Student: A glutamate on a strand of a universal stress protein from a Peptococcaceae bacterium offers both its backbone and its charged side chain to a nanobody.

The target is: MFHKILVATDGSENALRAARFALELWRLQPEAKVALIHVYSVTPYTSVPPEAPFLPSLEKFIEEKSRQILDNTAKILQEAGVKVETITAEGEPGRVICDYAKKHGYDHIVIGARGSGLAELLFGSVAEKVVHLASCPVAVVK

The starting nanobody is: DVQLVESGGGLVQPGGSLRLSCAASESDFPFQSMAWYRQGPGEQRELVAVIRTNGNTNYADSVKGRFTISRDNAKNMVYLLMSNLRPEDTAVYYCNRGGRDPWGQGTQVTVSS

Backbone model:
């Protein structure tokens, strides 16, 4: 049985479908804990010139965007009565999702097969990386 | 529960130094960028320095070259080494995760001749 479910979201339609799948899992066992994680990647920004200017508005924008992604995805679960925890994390998405799940004792990961991002390769590669690195069952949702 | 406890503030002469500490109680600390903010009298809280999960740092122009942010993930600690302090650095200093609730009480730094 599944008791602690971690759903990854980037705000894409595939991520919304993953949340709907997690809702169906929760309906089978409503005592399960459900959390949403959004991983903000810093790699694209660290590839710019080393002296990139300090932009406090960028930090605020990242926080606001992450909250919007999490809130939008969480709505699917919350409207059905699920108490959902939301988590923002920073790093490389595939590794962070798996490390977070392991550290906090999640026993299922739910992720969309593809999503949206800065490059096409990131969507297929995040799901692929999660499948390879996870220490628990992974549901990849199309 | 997230708790953030800032310490190390005090009264210092211009040109002096202080080292601020921040203890975070959350287990997800290694997954978070951390920052120092400050709020002067009658002012809005402003971002001063950021340290990313990969160790990269960035600083406001007003403190660049004088302040150094660092972190110890094993101890869930963030630090701000402040040198060559000026009266305009007088503020309550807070550590935080990207401006999100909750906030700690902060630690007062007063630079006065």
């Amino acid at each position: 049985m599944f008791h602690k479910i971690l759903v990854a979201t980037d705000g894409s339609e595939n991520a919304l479908r993953a949340a709907r799948f997690a809702l169906e899992l929760w309906r089978l066992q409503p005592e399960a804990k459900v959390a949403l994680i959004h991983v903000y990647s810093v790699t694209p920004y660290t590839s710019v010139p080393p002296e990139a200017p300090f932009l406090p508005s960028l930090e605020k924008f990242i926080e606001e965007k992450s909250r919007q992604i999490l809130d939008n995805t969480a709505k699917i679960l919350q409207e059905a009565g699920v108490k959902v925890e939301t988590i923002t994390a920073e790093g490389e998405p595939g590794r962070v999702i798996c490390d977070y799940a392991k550290k906090h004792g999640y026993d299922h990961i739910v992720i969309g097969a593809r999503g949206s991002g800065l490059a096409e390769l990131l969507f297929g590669s995040v799901a692929e990386k999660v499948v390879h690195l996870a220490s628990c069952p992974v549901a990849v949702v199309k | 529960d997230v708790q953030l406890v800032e310490s190390g503030g005090g009264l210092v002469q211009p040109g002096g130094s202080l080292r601020l500490s921040c203890a975070a109680s959350e287990s997800d600390f290694p997954f978070q960028s951390m920052a120092w903010y400050r709020q002067g009298p009658g002012e809005q809280r402003e971002l001063v320095a950021v340290i990313r999960t990969n160790g990269n740092t960035n600083y406001a122009d007003s403190v660049k070259g004088r302040f150094t942010i660092s972190r110890d993930n094993a101890k869930n600690m963030v630090y701000l080494l402040m040198s060559n302090l000026r009266p305009e650095d007088t503020a309550v200093y807070y550590c935080n995760r990207g401006g999100r609730d909750p906030w700690g009480q902060g630690t007062q730094v007063t630079v006065s001749s």

How do they meet?

Tutor: Every structure and outcome here is computed rather than measured. Numbering each chain sequentially, your residue is target Glu90, contacted by binder Phe31 and Ser33 in CDR1 and Arg52 and Thr53 in CDR2. CDR3 reaches a target helix, while the framework leans on the target's loop residue Phe54. Each design is made from, and compared with, the best so far: the incumbent.

Student: How would binding shift with Ser27Tyr/Arg100His?

Tutor: It is predicted to weaken greatly. In the incumbent, CDR1's Ser27 hydrogen-bonds to target His104, and CDR3's Arg100 salt-bridges target Glu63 and bonds to Thr88. Shorter, mostly neutral histidine may replace arginine poorly, but this design cannot be placed reliably, and either mutation could be responsible.

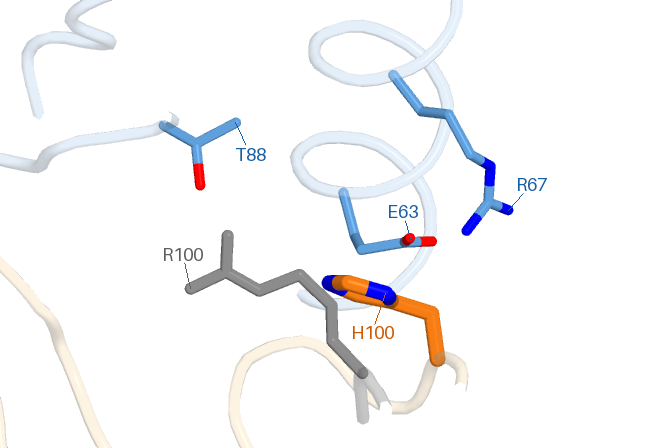
Arg100His, with the old side chain gray, the new one orange, and target Glu63, Arg67 and Thr88 blue. Throughout, dashed lines are the polar contacts of just the one model drawn; a bond that most other predictions lack is treated as absent in the text.

Student: Is Arg52Tyr a gain-of-affinity mutation?

Tutor: No, predicted affinity drops. Arginine bridges target Glu59 and Glu90. Tyrosine still touches target Val42, adds Thr46 and hydrogen-bonds to Glu59, but forms no salt bridge, and binder Val50 loses its packing against Glu59. This acidic spot seems to prefer a positive charge.

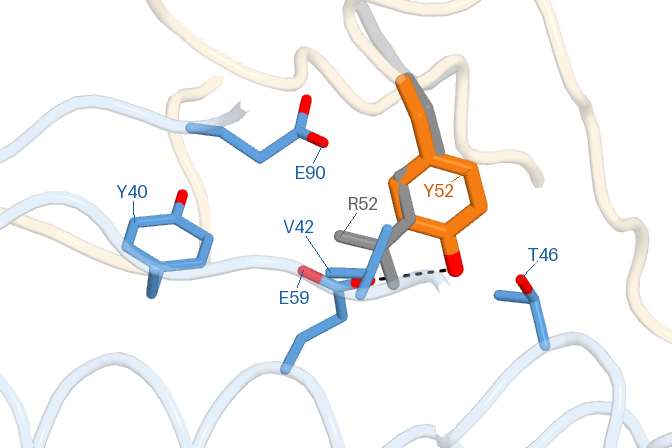
Arg52Tyr among target Val42, Thr46, Glu59 and Glu90.

Student: Is Asn58Asp/Arg100Ser likely to gain or lose affinity?

Tutor: A large loss is predicted, with no trustworthy pose. Asn58 in CDR2 normally rests against target Phe54. Adding a negative charge there while removing Arg100's positive one plausibly suits this acidic surface badly, though the effects cannot be separated.

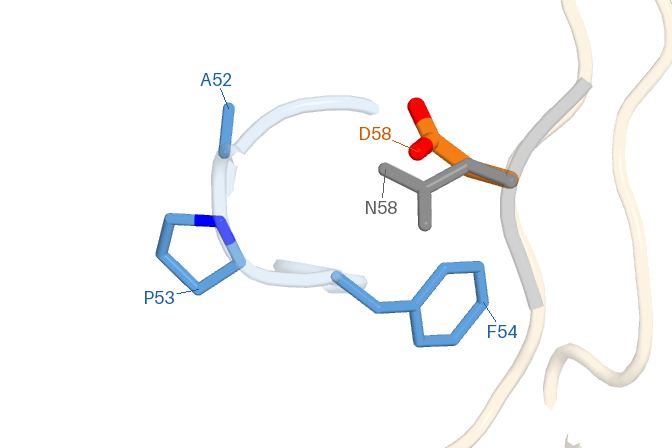
Asn58Asp, overlaid on the incumbent's pose, near target Ala52, Pro53 and Phe54.

Student: What's the verdict on Arg52Ser/Thr53Asn?

Tutor: Unfavorable: much weaker predicted binding. Both original residues hold target Glu90, arginine by a salt bridge and threonine by hydrogen bonding and packing. Serine lacks arginine's reach and charge, but without a dependable pose, asparagine's part is unclear.

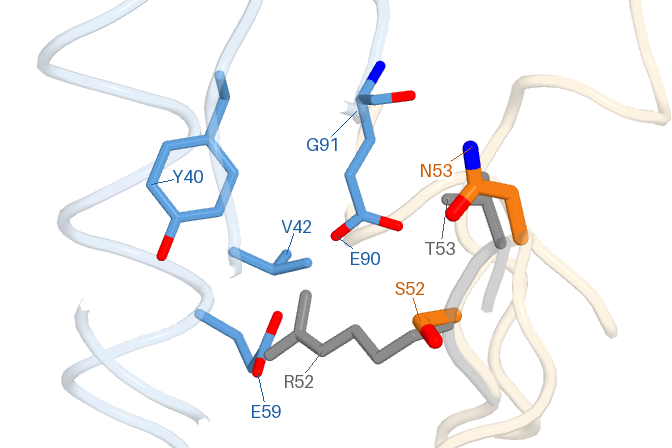
Arg52Ser/Thr53Asn, overlaid on the incumbent's pose, near target Val42, Glu59 and Glu90.

Student: Tell me what Asp28Thr/Asn58Leu does to affinity.

Tutor: It lowers the computed affinity. In CDR1, Thr28 packs against target Tyr100, which aspartate only grazes, and Leu58 keeps the contact with target Phe54. Binder Ser33 gains a backbone hydrogen bond to target Glu90, while Thr53 loses its side-chain bond there. These contacts don't clearly explain the decline.

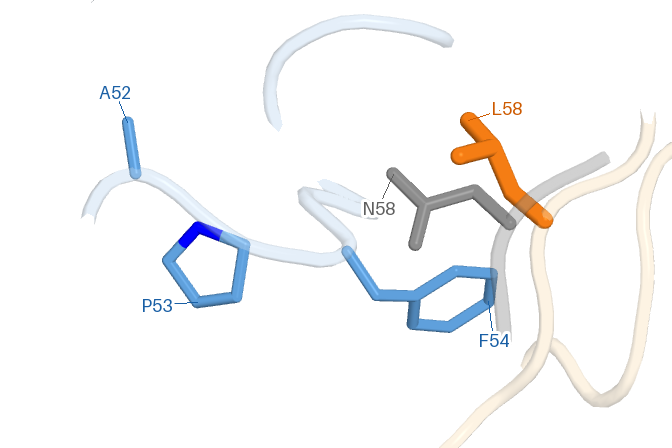
Asn58Leu beside target Ala52, Pro53 and Phe54.

Student: Does binding rise after Phe31Tyr/Val50Asn?

Tutor: No, it is predicted to fall. Tyr31 keeps the backbone bond to target Glu90 and the packing against Val96 and Asp99, but loses Tyr100 and Lys103. In CDR2, Asn50 trades packing for a hydrogen bond to target Glu59, and framework Leu47 and Ala60 leave target Phe54. Reduced packing may be the cost.

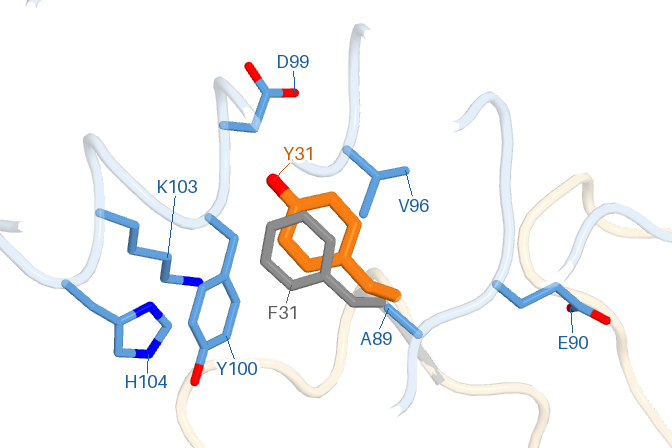
Phe31Tyr with target Glu90, Val96, Asp99, Tyr100 and Lys103.

Student: The starting nanobody is still the incumbent, then. How would binding shift with Ser33Lys/Tyr59Met?

Tutor: It is predicted to strengthen, making this the new incumbent. Ser33 hydrogen-bonds to target Glu90; lysine instead packs against it and salt-bridges Glu59 and Glu63 on the target helix, although binder Thr53 loses its side-chain bond to Glu90. CDR2 position 59 only brushes target Phe54 either way, so charge pairing is the likelier, though unisolated, explanation.

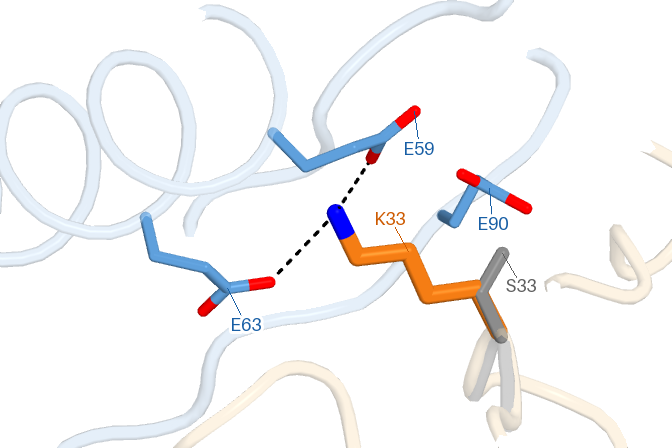
Ser33Lys with target Glu59, Glu63 and Glu90.

Student: Does Met59Val/Gly99Phe bring a gain in affinity?

Tutor: Yes, predicted affinity improves, and both mutations carry forward. Val59 remains peripheral. In CDR3, where glycine has no lasting contact, Phe99 lies against target Tyr40, Glu63, Ser66 and Thr88, its backbone bonding to Glu63. The ring probably fills space between strand and helix. Binder Arg100 moves from target Glu63 to Glu64 and Arg67, and binder Arg97 bonds to target Thr88.

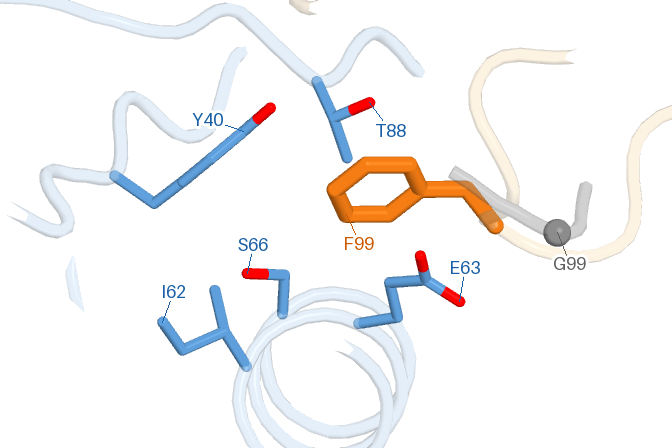
Gly99Phe, with the old binder overlaid on the new pose, near target Tyr40, Glu63, Ser66 and Thr88.

Student: Assess whether Ser27Asp/Gly98Tyr gains or loses affinity.

Tutor: It is expected to lose heavily. Both positions go from marginal to definite contact: Asp27's backbone bonds to target Lys103, and CDR3's Tyr98 packs against target Glu63. Despite extra packing elsewhere, binder Phe99 loses target Tyr40, and Arg97 loses its bond to Thr88. Perhaps CDR3 needs glycine's flexibility, or the added negative charge is unwelcome.

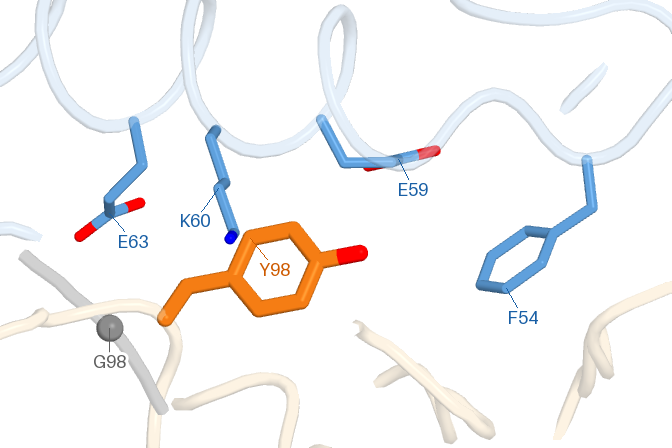
Gly98Tyr near target Phe54, Glu59, Lys60 and Glu63.

Student: What's the verdict on Gln32Asn?

Tutor: Favorable: stronger predicted binding, and a new incumbent. This CDR1 glutamine bonds to the backbone of target Thr88. Asparagine keeps that bond and adds the side chains of target Tyr40 and Thr88. Binder Lys33 also gains packing and a backbone bond to Tyr40, though Arg97 releases Thr88. The shorter amide apparently fits these strands better.

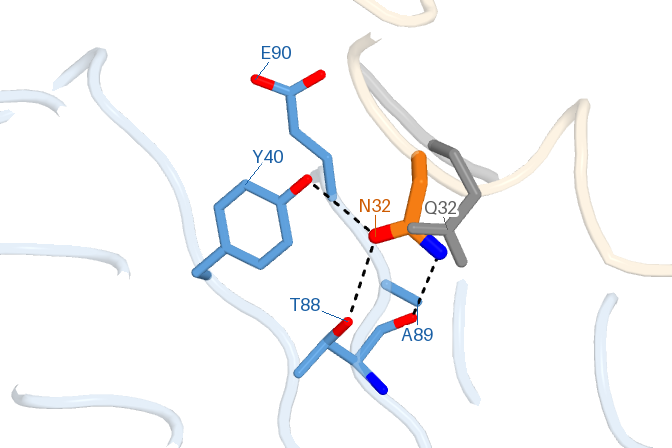
Gln32Asn with target Tyr40, Thr88, Ala89 and Glu90.

Student: Tell me what Phe99Ser does to affinity.

Tutor: It lowers the predicted affinity. Serine keeps none of the ring's packing. Binder Asn32 also loses its bonds to the side chains of target Tyr40 and Thr88, and Lys33 its backbone bond to Tyr40. This single mutation suggests that the ring both packs and steadies CDR1's contacts.

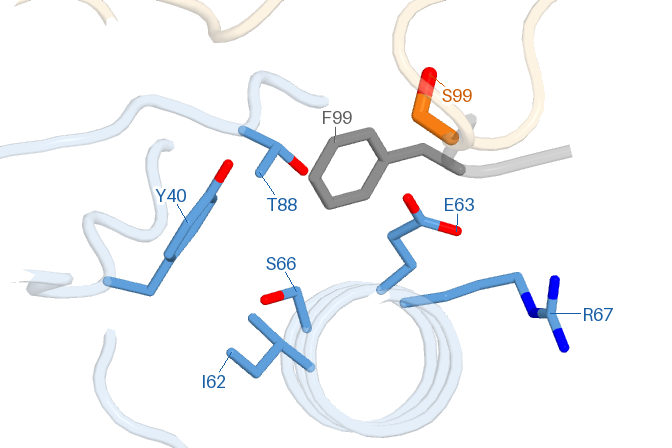
Phe99Ser among target Tyr40, Glu63, Ser66 and Thr88.

Student: Determine whether binding rises after Pro30Gly.

Tutor: No, modelled binding stays about flat, so the incumbent stands. This CDR1 proline only skims target Lys103, and glycine makes no persistent contact, so there seems little to lose.

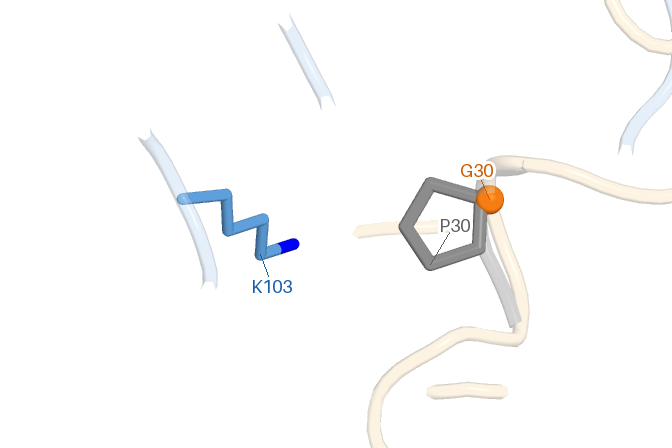
Pro30Gly near target Lys103.

Student: How would binding shift with Val59Tyr?

Tutor: Hardly at all, by prediction, so valine stays. Both residues merely graze target Phe54. Since restoring the original tyrosine changes little, the earlier gains probably owe more to Lys33 and Phe99.

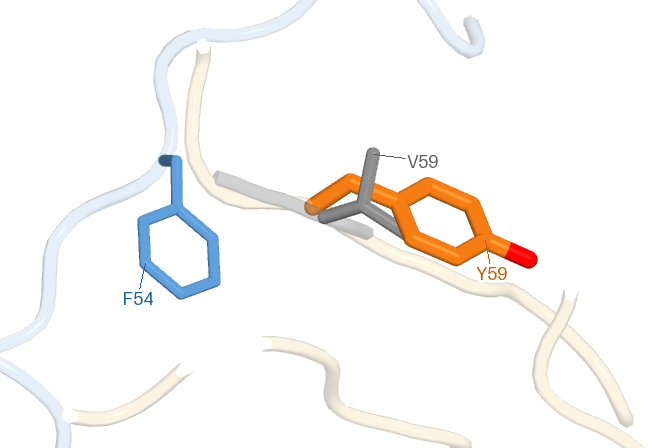
Val59Tyr near target Phe54.

Student: Does Lys33Ala/Phe99Asp bring a gain in affinity?

Tutor: No, predicted affinity falls sharply. Alanine gives up lysine's bridges to target Glu59 and Glu63. Aspartate loses the ring's packing and scarcely reaches target Lys60 and Glu63, the latter possibly repelling it. Binder Arg100 switches from target Glu64 back to Glu63, evidently without compensating. Both mutations may contribute.

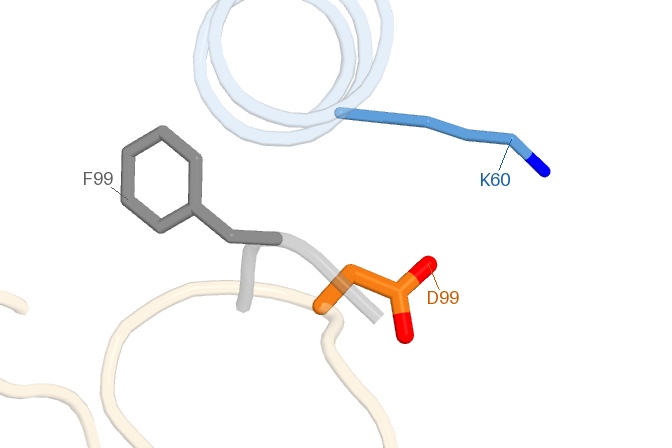
Phe99Asp, with the old binder overlaid on the new pose, near target Lys60.

Student: Is Val50Ala/Arg100Asn likely to gain or lose affinity?

Tutor: A large loss is expected. Ala50 packs against target Phe54, which valine only brushes. The incumbent's Arg100 bridges target Glu64 and Asp71 and lies along Arg67, whereas asparagine holds no stable contact. Every design replacing this arginine fares far worse, which implicates it, although each carries another mutation.

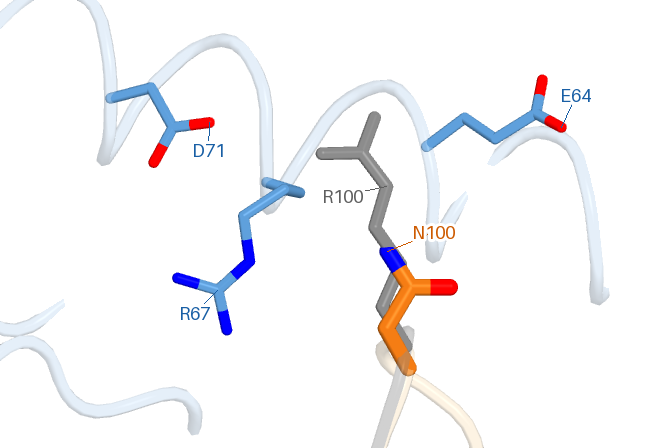
Arg100Asn with target Glu64, Arg67 and Asp71.

Student: Which design comes out best?

Tutor: The one carrying Gln32Asn/Ser33Lys/Tyr59Val/Gly99Phe. It is predicted to bind far better than the start, with a confidently modelled interface.

Its sequence is: DVQLVESGGGLVQPGGSLRLSCAASESDFPFNKMAWYRQGPGEQRELVAVIRTNGNTNVADSVKGRFTISRDNAKNMVYLLMSNLRPEDTAVYYCNRGFRDPWGQGTQVTVSS

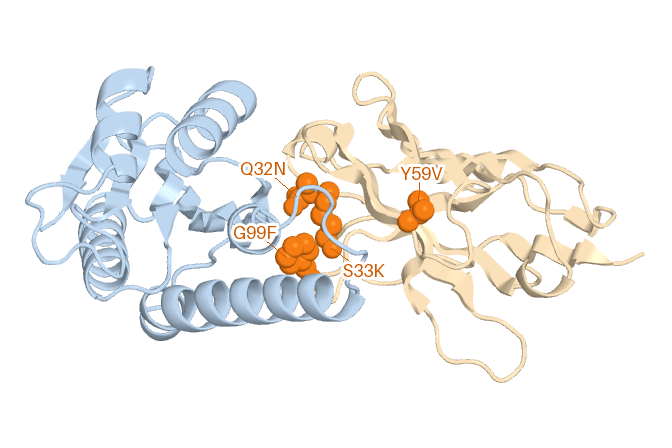
The final complex, with the target pale blue, the binder pale orange, and the side chains of Gln32Asn/Ser33Lys/Tyr59Val/Gly99Phe as orange spheres.

Student: What does this target want from a binder?

Tutor: The predictions favor long, positive side chains facing its acidic residues: binder Lys33 for target Glu59 and Glu63, Arg52 for target Glu59 and Glu90, and probably Arg100 for target Glu64 and Asp71. They also favor an aromatic ring at binder position 99 and a short amide at 32, both engaging target Tyr40 and Thr88. The evidence is cleanest at 32, 52 and 99, where single mutations isolate the effect.

The best design also keeps binder Phe31 and Thr53 bonded to target Glu90, and Leu47, Asn58 and Ala60 around target Phe54. Binder positions 30 and 59 tolerate the changes tried. The predictions discourage removing the positive charges or replacing Phe99 with a small polar residue and, less certainly, adding acidic residues or putting bulk at position 98.